# A minibinder at the surface of MraZ

The starting design is a helical, 67-residue minibinder that rests its second and third helices against the transcriptional regulator MraZ from an alphaproteobacterium. All structures and binding effects here are predicted by computation, not measured in a laboratory.

Target sequence: MALFTSTHLNRLDKKGRVSVPALWRLGLAKNSFNGIVVLPSYRARAIEGCGYDRLERLNELLQTPGAMSDTARGHAEAMMAKVETLQFDTEGRVVLPRSLSEYAGIAGEALFVGLGPIFEIWEPGGHGRHYSSAEERARTDQPSLRDIGLMGPKT

Starting binder: PSPEEKAEAQARLAEEMRLAREDFRRLYLEESGESPDDEPTDDQAIAMFFVRNGFLAALERMLAASQ

Co-folded model of the target and the binder:
């Protein structure tokens, strides 16, 4: 299955087309569908995505009797209904649906963030705020080497 | 998957459900100004689990634990 790594910044054209990273497209080459699947993220104002064959595998869980409660299945079915299947054009671009780009606040640039088996697509400023969450680092309150006296002041 | 891999996936799912319950209680307090009277139901925890992890990651973890 495809592995999505690294972070890639790509521009949208005026038709909402955006290039998917070339190495990601290589990893997707054996999938039964030439494209990606995407949906709105509930973690943040961003888009989640993966390859088509991974979504098919995950859907097998949804269809397996006893794999999840009726309520969990209902949530999963509602989310599955929001999935968009985006085909690559000959240049490896997809058309980002306006509903998804508006949800994520994506206008001119899209940041593709690989997370291993899945990826995310962000407005770059929103990703910067999310991943540089100082409150999460402050809550953990982990001392730096400087704080415990093993390093001098940074230059 | 090996029995060890399934046990690890089940433990991970259980921890994620525990964290989902904690987040539900926190958000409930933030939105209503009150702590909930009862523990979150399984349904509330599952909904919060999807919100916390995102759809694809949440399904992946449920699949791993159910094998």
């Amino acid at each position: 299955m495809a592995l999505f790594t690294s972070t890639h910044l790509n521009r949208l054209d005026k038709k909402g087309r955006v290039s998917v990273p070339a190495l990601w497209r290589l990893g997707l080459a054996k999938n039964s569908f030439n494209g990606i699947v995407v949906l709105p993220s509930y973690r943040a104002r961003a888009i989640e995505g993966c390859g088509y064959d991974r979504l098919e595998r995950l859907n097998e869980l949804l269809q397996t009797p006893g794999a999840m409660s009726d309520t969990a299945r209902g949530h999963a079915e509602a989310m599955m209904a929001k999935v968009e299947t985006l085909q690559f054009d000959t240049e490896g671009r997809v058309v980002l649906p306006r509903s998804l780009s508006e949800y994520a606040g994506i206008a001119g640039e899209a940041l593709f963030v690989g997370l291993g088996p899945i990826f995310e697509i962000w407005e770059p400023g929103g990703h910067g705020r999310h991943y540089s969450s100082a409150e999460e680092r402050a809550r953990t309150d982990q001392p730096s080497l400087r704080d415990i006296g093993l390093m001098g002041p940074k230059t | 998957p090996s029995p060890e891999e399934k046990a690890e996936a089940q433990a991970r799912l259980a921890e994620e459900m525990r964290l989902a319950r904690e987040d539900f209680r926190r958000l409930y307090l933030e939105e209503s100004g009150e702590s909930p009277d009862d523990e979150p139901t399984d349904d509330q925890a599952i909904a919060m689990f999807f919100v916390r992890n995102g759809f694809l990651a949440a399904l992946e973890r449920m699949l791993a634990a159910s094998q």

On binder helix 2, D43, I46, F50 and V51 lie against the target's T71, A72, H75 and Y42, respectively. On helix 3, F55 and L56 settle into a largely nonpolar patch around the target's L39, and both make backbone hydrogen bonds to its E48. Each mutant is made from, and compared with, the best design so far.

## The contact faces of helices 2 and 3

What is the expected binding outcome of I46->V? Probably unchanged binding. Valine is one carbon shorter but still meets the target's A72, which may be all this pose needs. I46 stays.

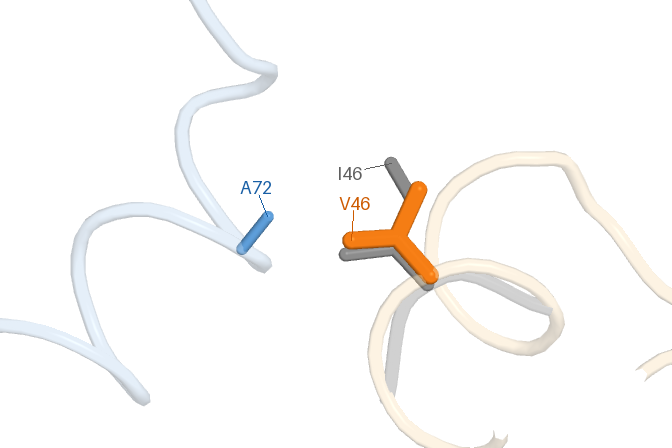
I46->V beside the target's A72, with the old side chain in gray, the new one in orange and target residues in blue. These views use one predicted model apiece and draw its polar contacts as dashes; only those that persist from model to model count as bonds in the text.

Would A47->H make a stronger or weaker binder? Neither; the prediction is comparable to before. The helix 2 alanine only grazes the target's H75, whereas histidine reaches its Y42, H75, I148 and L150 and hydrogen-bonds to the I148 backbone. The extra contacts bring no clear gain, and the replacement is not kept.

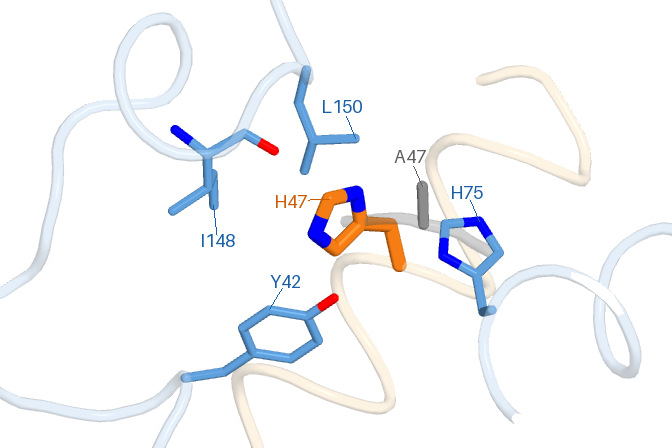
A47->H among the target's Y42, H75, I148 and L150.

Is E60->D a help, a hindrance or neither? Neither, really, in the prediction. The shorter acid on helix 3 keeps the salt bridge to the target's R54 and trades contact with its L58 for P117. E60 stays.

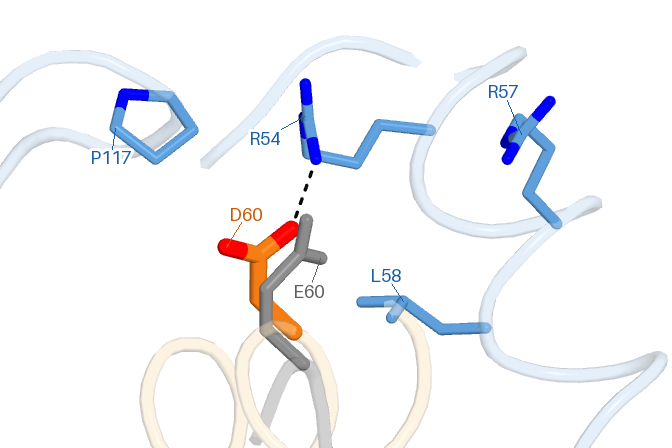
E60->D near the target's R54, L58 and P117.

After E60->R, does the binder attach better? No, it is predicted to attach about as before. Reversing the charge removes the salt bridge to the target's R54 and leaves arginine against its P117. That bridge may matter little, or new contacts elsewhere, including one between binder E31 and target R146, may offset its loss. E60 again stays.

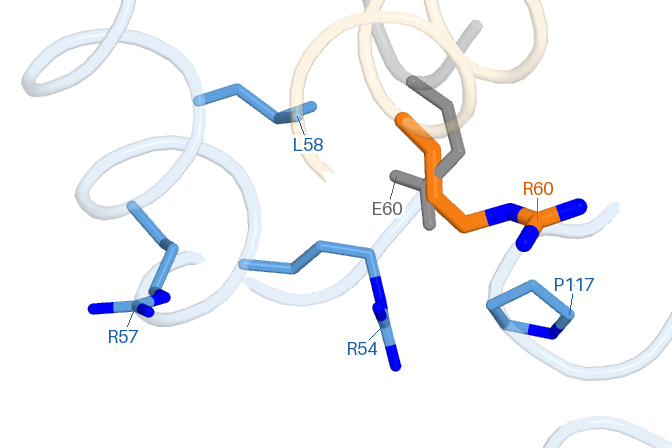
E60->R near the target's R54, L58 and P117.

## Helices 1 and 2 and the loop between them

How does binding shift, if at all, with L27->R, A47->H and V51->E together? Predicted binding shifts upward, and all three are carried forward. On helix 1, L27 has no lasting contact, but the longer arginine hydrogen-bonds to the target's P143 backbone and leans on its L145. Binder H47 meets target H75, I148 and L150, while E51 only brushes the Y42 that valine rested on. Binder Q44 also gains a hydrogen bond to the target's L150 backbone. A47->H alone changed little, so the other replacements probably contribute, but their shares cannot be separated.

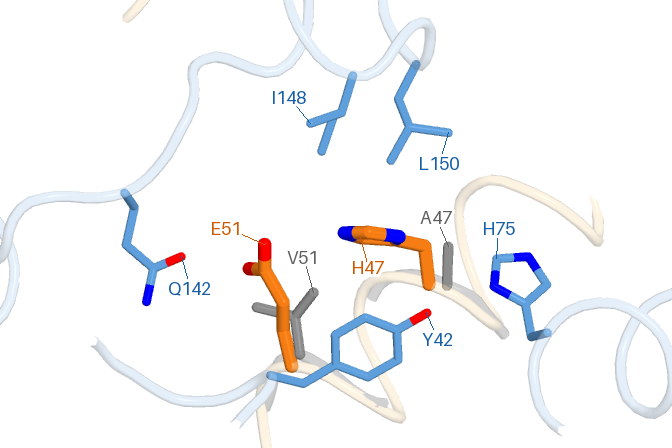
A47->H and V51->E near the target's Y42, H75, Q142, I148 and L150.

What outcome is expected from F24->Q? Probably greatly diminished binding. The helix 1 phenylalanine lies against the target's L145 and L150, and with glutamine the complex cannot be modelled reliably. A polar amide is presumably a poor partner for these leucines, and losing the ring may also unsettle the binder's fold. F24 stays.

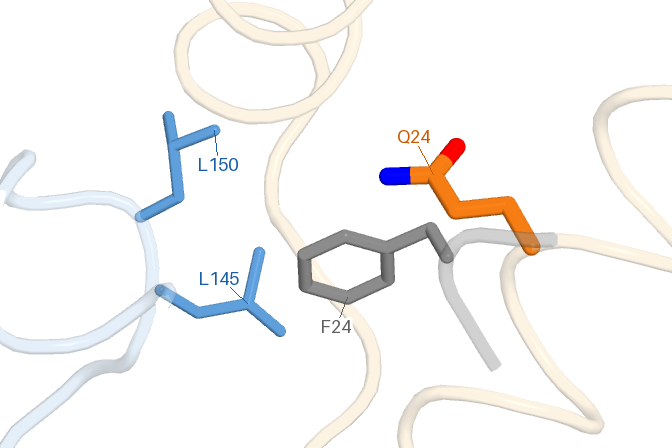
F24->Q, laid onto the earlier pose, with the target's L145 and L150.

Would you call the F50->I mutant stronger or weaker? Stronger, by prediction, and it becomes the best design so far. Both side chains touch the target's Y42 and H75, so the contacts do not explain the gain. The smaller isoleucine may simply fit more comfortably beside those rings.

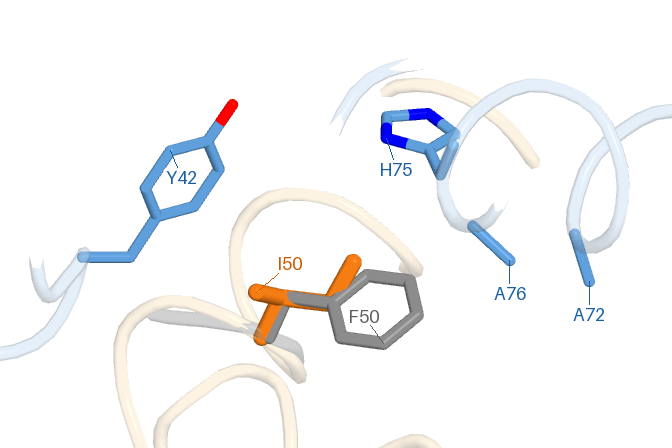
F50->I beside the target's Y42 and H75.

What is the verdict on I46->V in this setting? A predicted hindrance. Isoleucine now spans the target's T71, A72 and H75, and valine loses T71. That extra reach may count here, and I46 is retained.

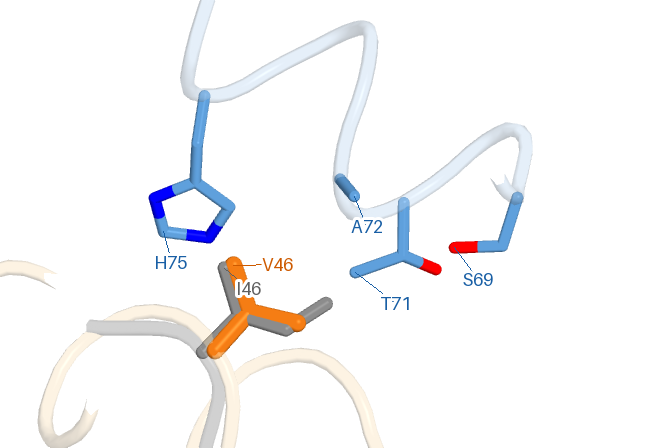
I46->V facing the target's T71, A72 and H75.

Does the binder attach better after R27->L, Q44->E and I46->V? No, it is predicted to attach less well. L27 still touches the target's L145, but its side chain cannot make arginine's hydrogen bonds to Q142 and the P143 backbone. E44 loses the hydrogen bond to the target's L150 backbone, plausibly because glutamate lacks glutamine's donor group. V46 keeps only target A72, and the pose moves. No single replacement can be blamed, and none is kept.

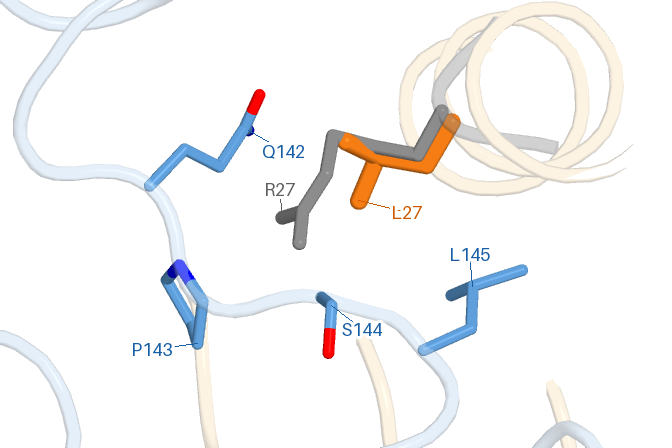
R27->L beside the target's Q142, P143, S144 and L145.

How does binding shift with P40->R? Predicted binding shifts sharply downward, so P40 stays. Neither residue holds a contact with the target from this loop, yet binder Q44 loses its hydrogen bond to target L150, and binder H47 leaves target I148. The rigid proline may shape the approach to helix 2 and so position these residues.

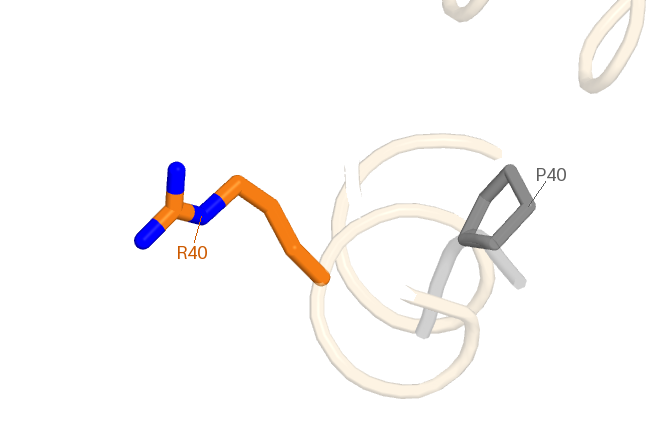
P40->R, with no target residue close enough to be drawn.

## Around the rim of the interface

What is the expected outcome of D23->E with D42->E? Probably improved binding, and both are carried forward. Position 23 on helix 1 stays clear of the target. At the start of helix 2, D42 barely reaches the target's T71, whereas the longer glutamate rests on it and hydrogen-bonds to its S69. This is a plausible source of the gain, although glutamate also suits helices better than aspartate, and neither replacement is tested alone.

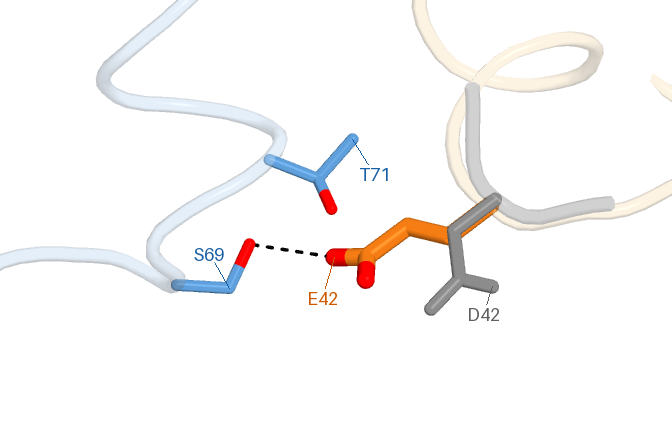
D42->E beside the target's S69 and T71.

Would A57->V give a stronger or weaker binder? A stronger one is predicted, and the valine is kept. Alanine on helix 3 has no steady partner, and valine just brushes the target's I118. A little more nonpolar surface may help, but so faint a contact is a thin explanation.

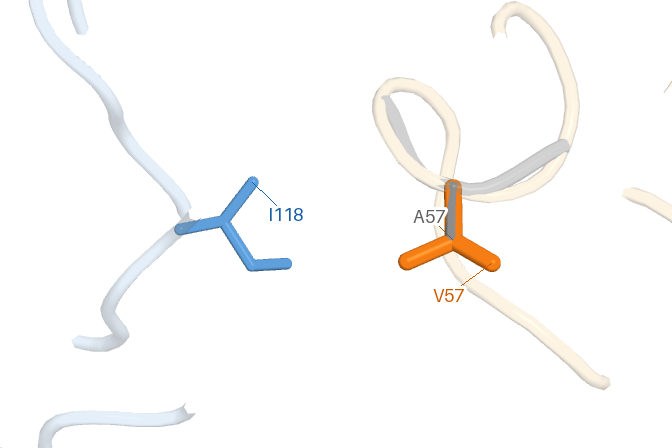
A57->V near the target's I118.

Is I46->V now a help, a hindrance or neither? Neither, according to the prediction. Valine again keeps the target's A72 and H75 and loses T71. Binder E42 now also covers that threonine, which might make the loss tolerable. I46 remains.

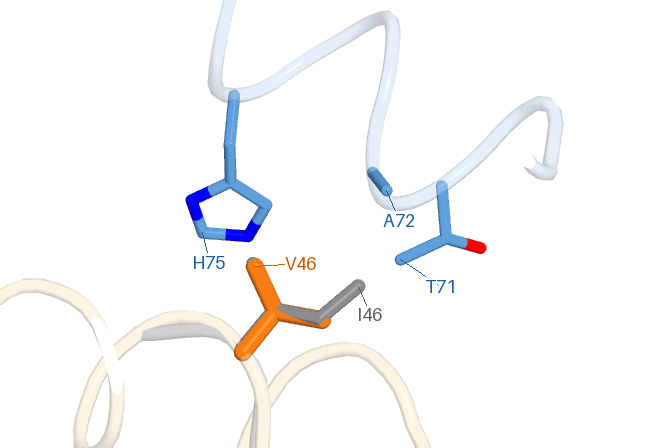
I46->V with the target's T71, A72 and H75.

After E31->L, does the binder attach better? No, it is predicted to attach less well. Leucine on helix 1 keeps contact with the target's L145 and M151, but gives up its S144 and the hydrogen bond to the L145 backbone. The site seems to reward a polar tip as well as packing, so E31 stays.

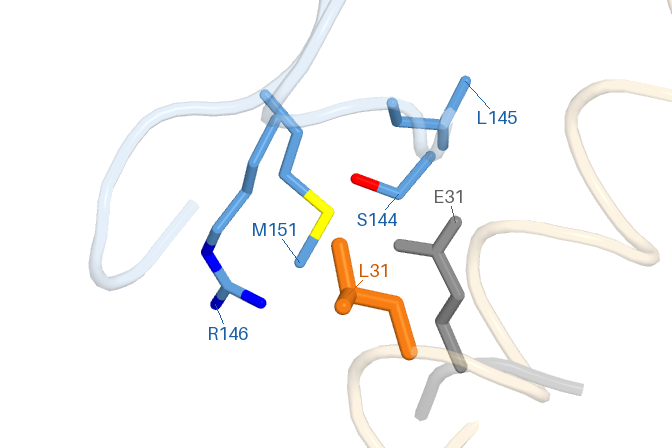
E31->L beside the target's S144, L145 and M151.

Does binding shift with S66->G? No shift is predicted. Serine, at the end of helix 3, touches the target's A67 and hydrogen-bonds to its backbone, while glycine hardly makes contact. A bond at a helix end, where fraying is common, may be worth little. S66 is retained.

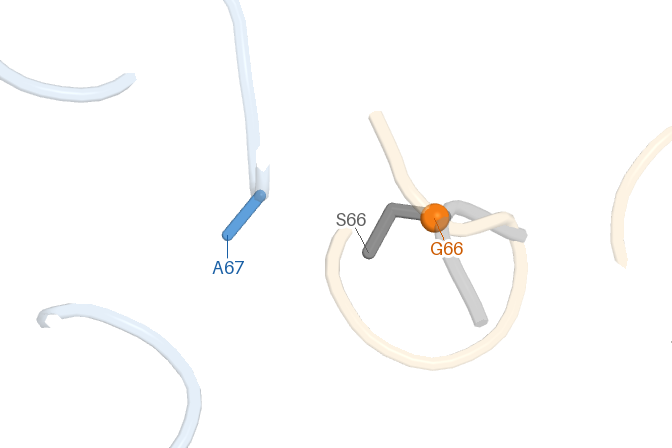
S66->G next to the target's A67.

What outcome is expected from I50->F? Probably diminished binding, so I50 stays. The restored ring still meets the target's Y42 and H75, but binder E51 loses contact with that Y42, and binder L56 no longer packs against target E48. Together with the earlier forward replacement, this suggests that phenylalanine is too bulky here.

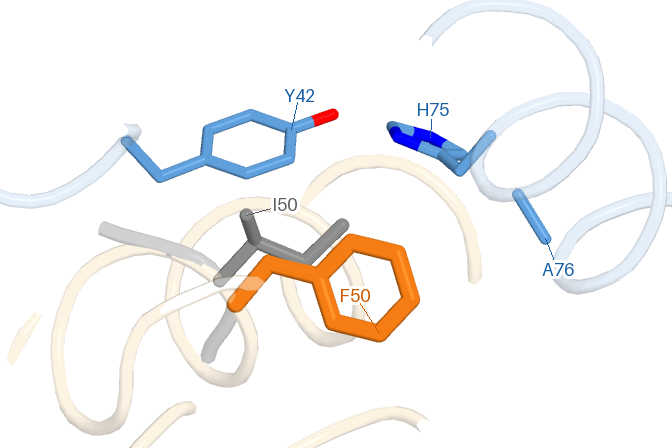
I50->F beside the target's Y42, H75 and A76.

## The resulting interface

The best design overall carries D23->E, L27->R, D42->E, A47->H, F50->I, V51->E and A57->V. It is predicted to bind far better than the start, with a confidently modelled interface.

Final binder: PSPEEKAEAQARLAEEMRLAREEFRRRYLEESGESPDDEPTEDQAIHMFIERNGFLVALERMLAASQ

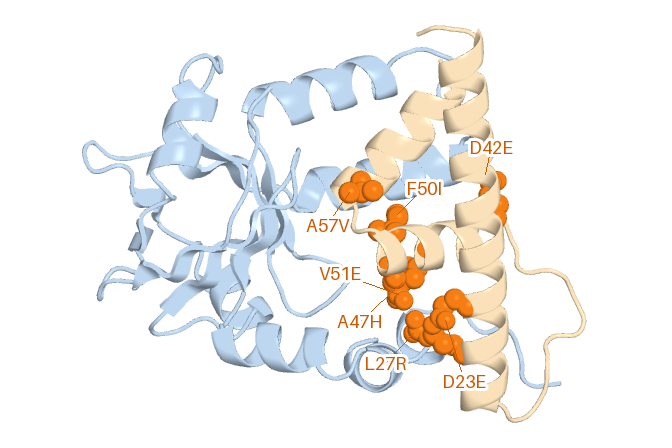
The final complex, with the target in pale blue, the binder in pale orange and the side chains that differ from the start as orange spheres.

The predictions favor a binder that grips the target's segment from Q142 to M151 with both nonpolar packing and backbone hydrogen bonds. Binder F24 supplies a large hydrophobic side chain, while R27, E31 and Q44 supply polar tips. H47 adds packing, although the evidence for R27, Q44 and H47 comes from combined replacements.

Along helix 2, the predictions favor isoleucine over phenylalanine at 50, isoleucine as the safer choice at 46, and probably glutamate at 42. On helix 3, valine is preferred to alanine at 57, and positions 60 and 66 tolerate the changes tried. Binder F55, L56, L59, M62 and L63 provide hydrophobic contact in both the starting and final models, but their alternatives are untested.

The replacements to avoid, on these predictions, are glutamine at 24, leucine at 31, a return to the aromatic ring at 50, and arginine for the loop proline at 40, which matters despite having no steady contact with MraZ.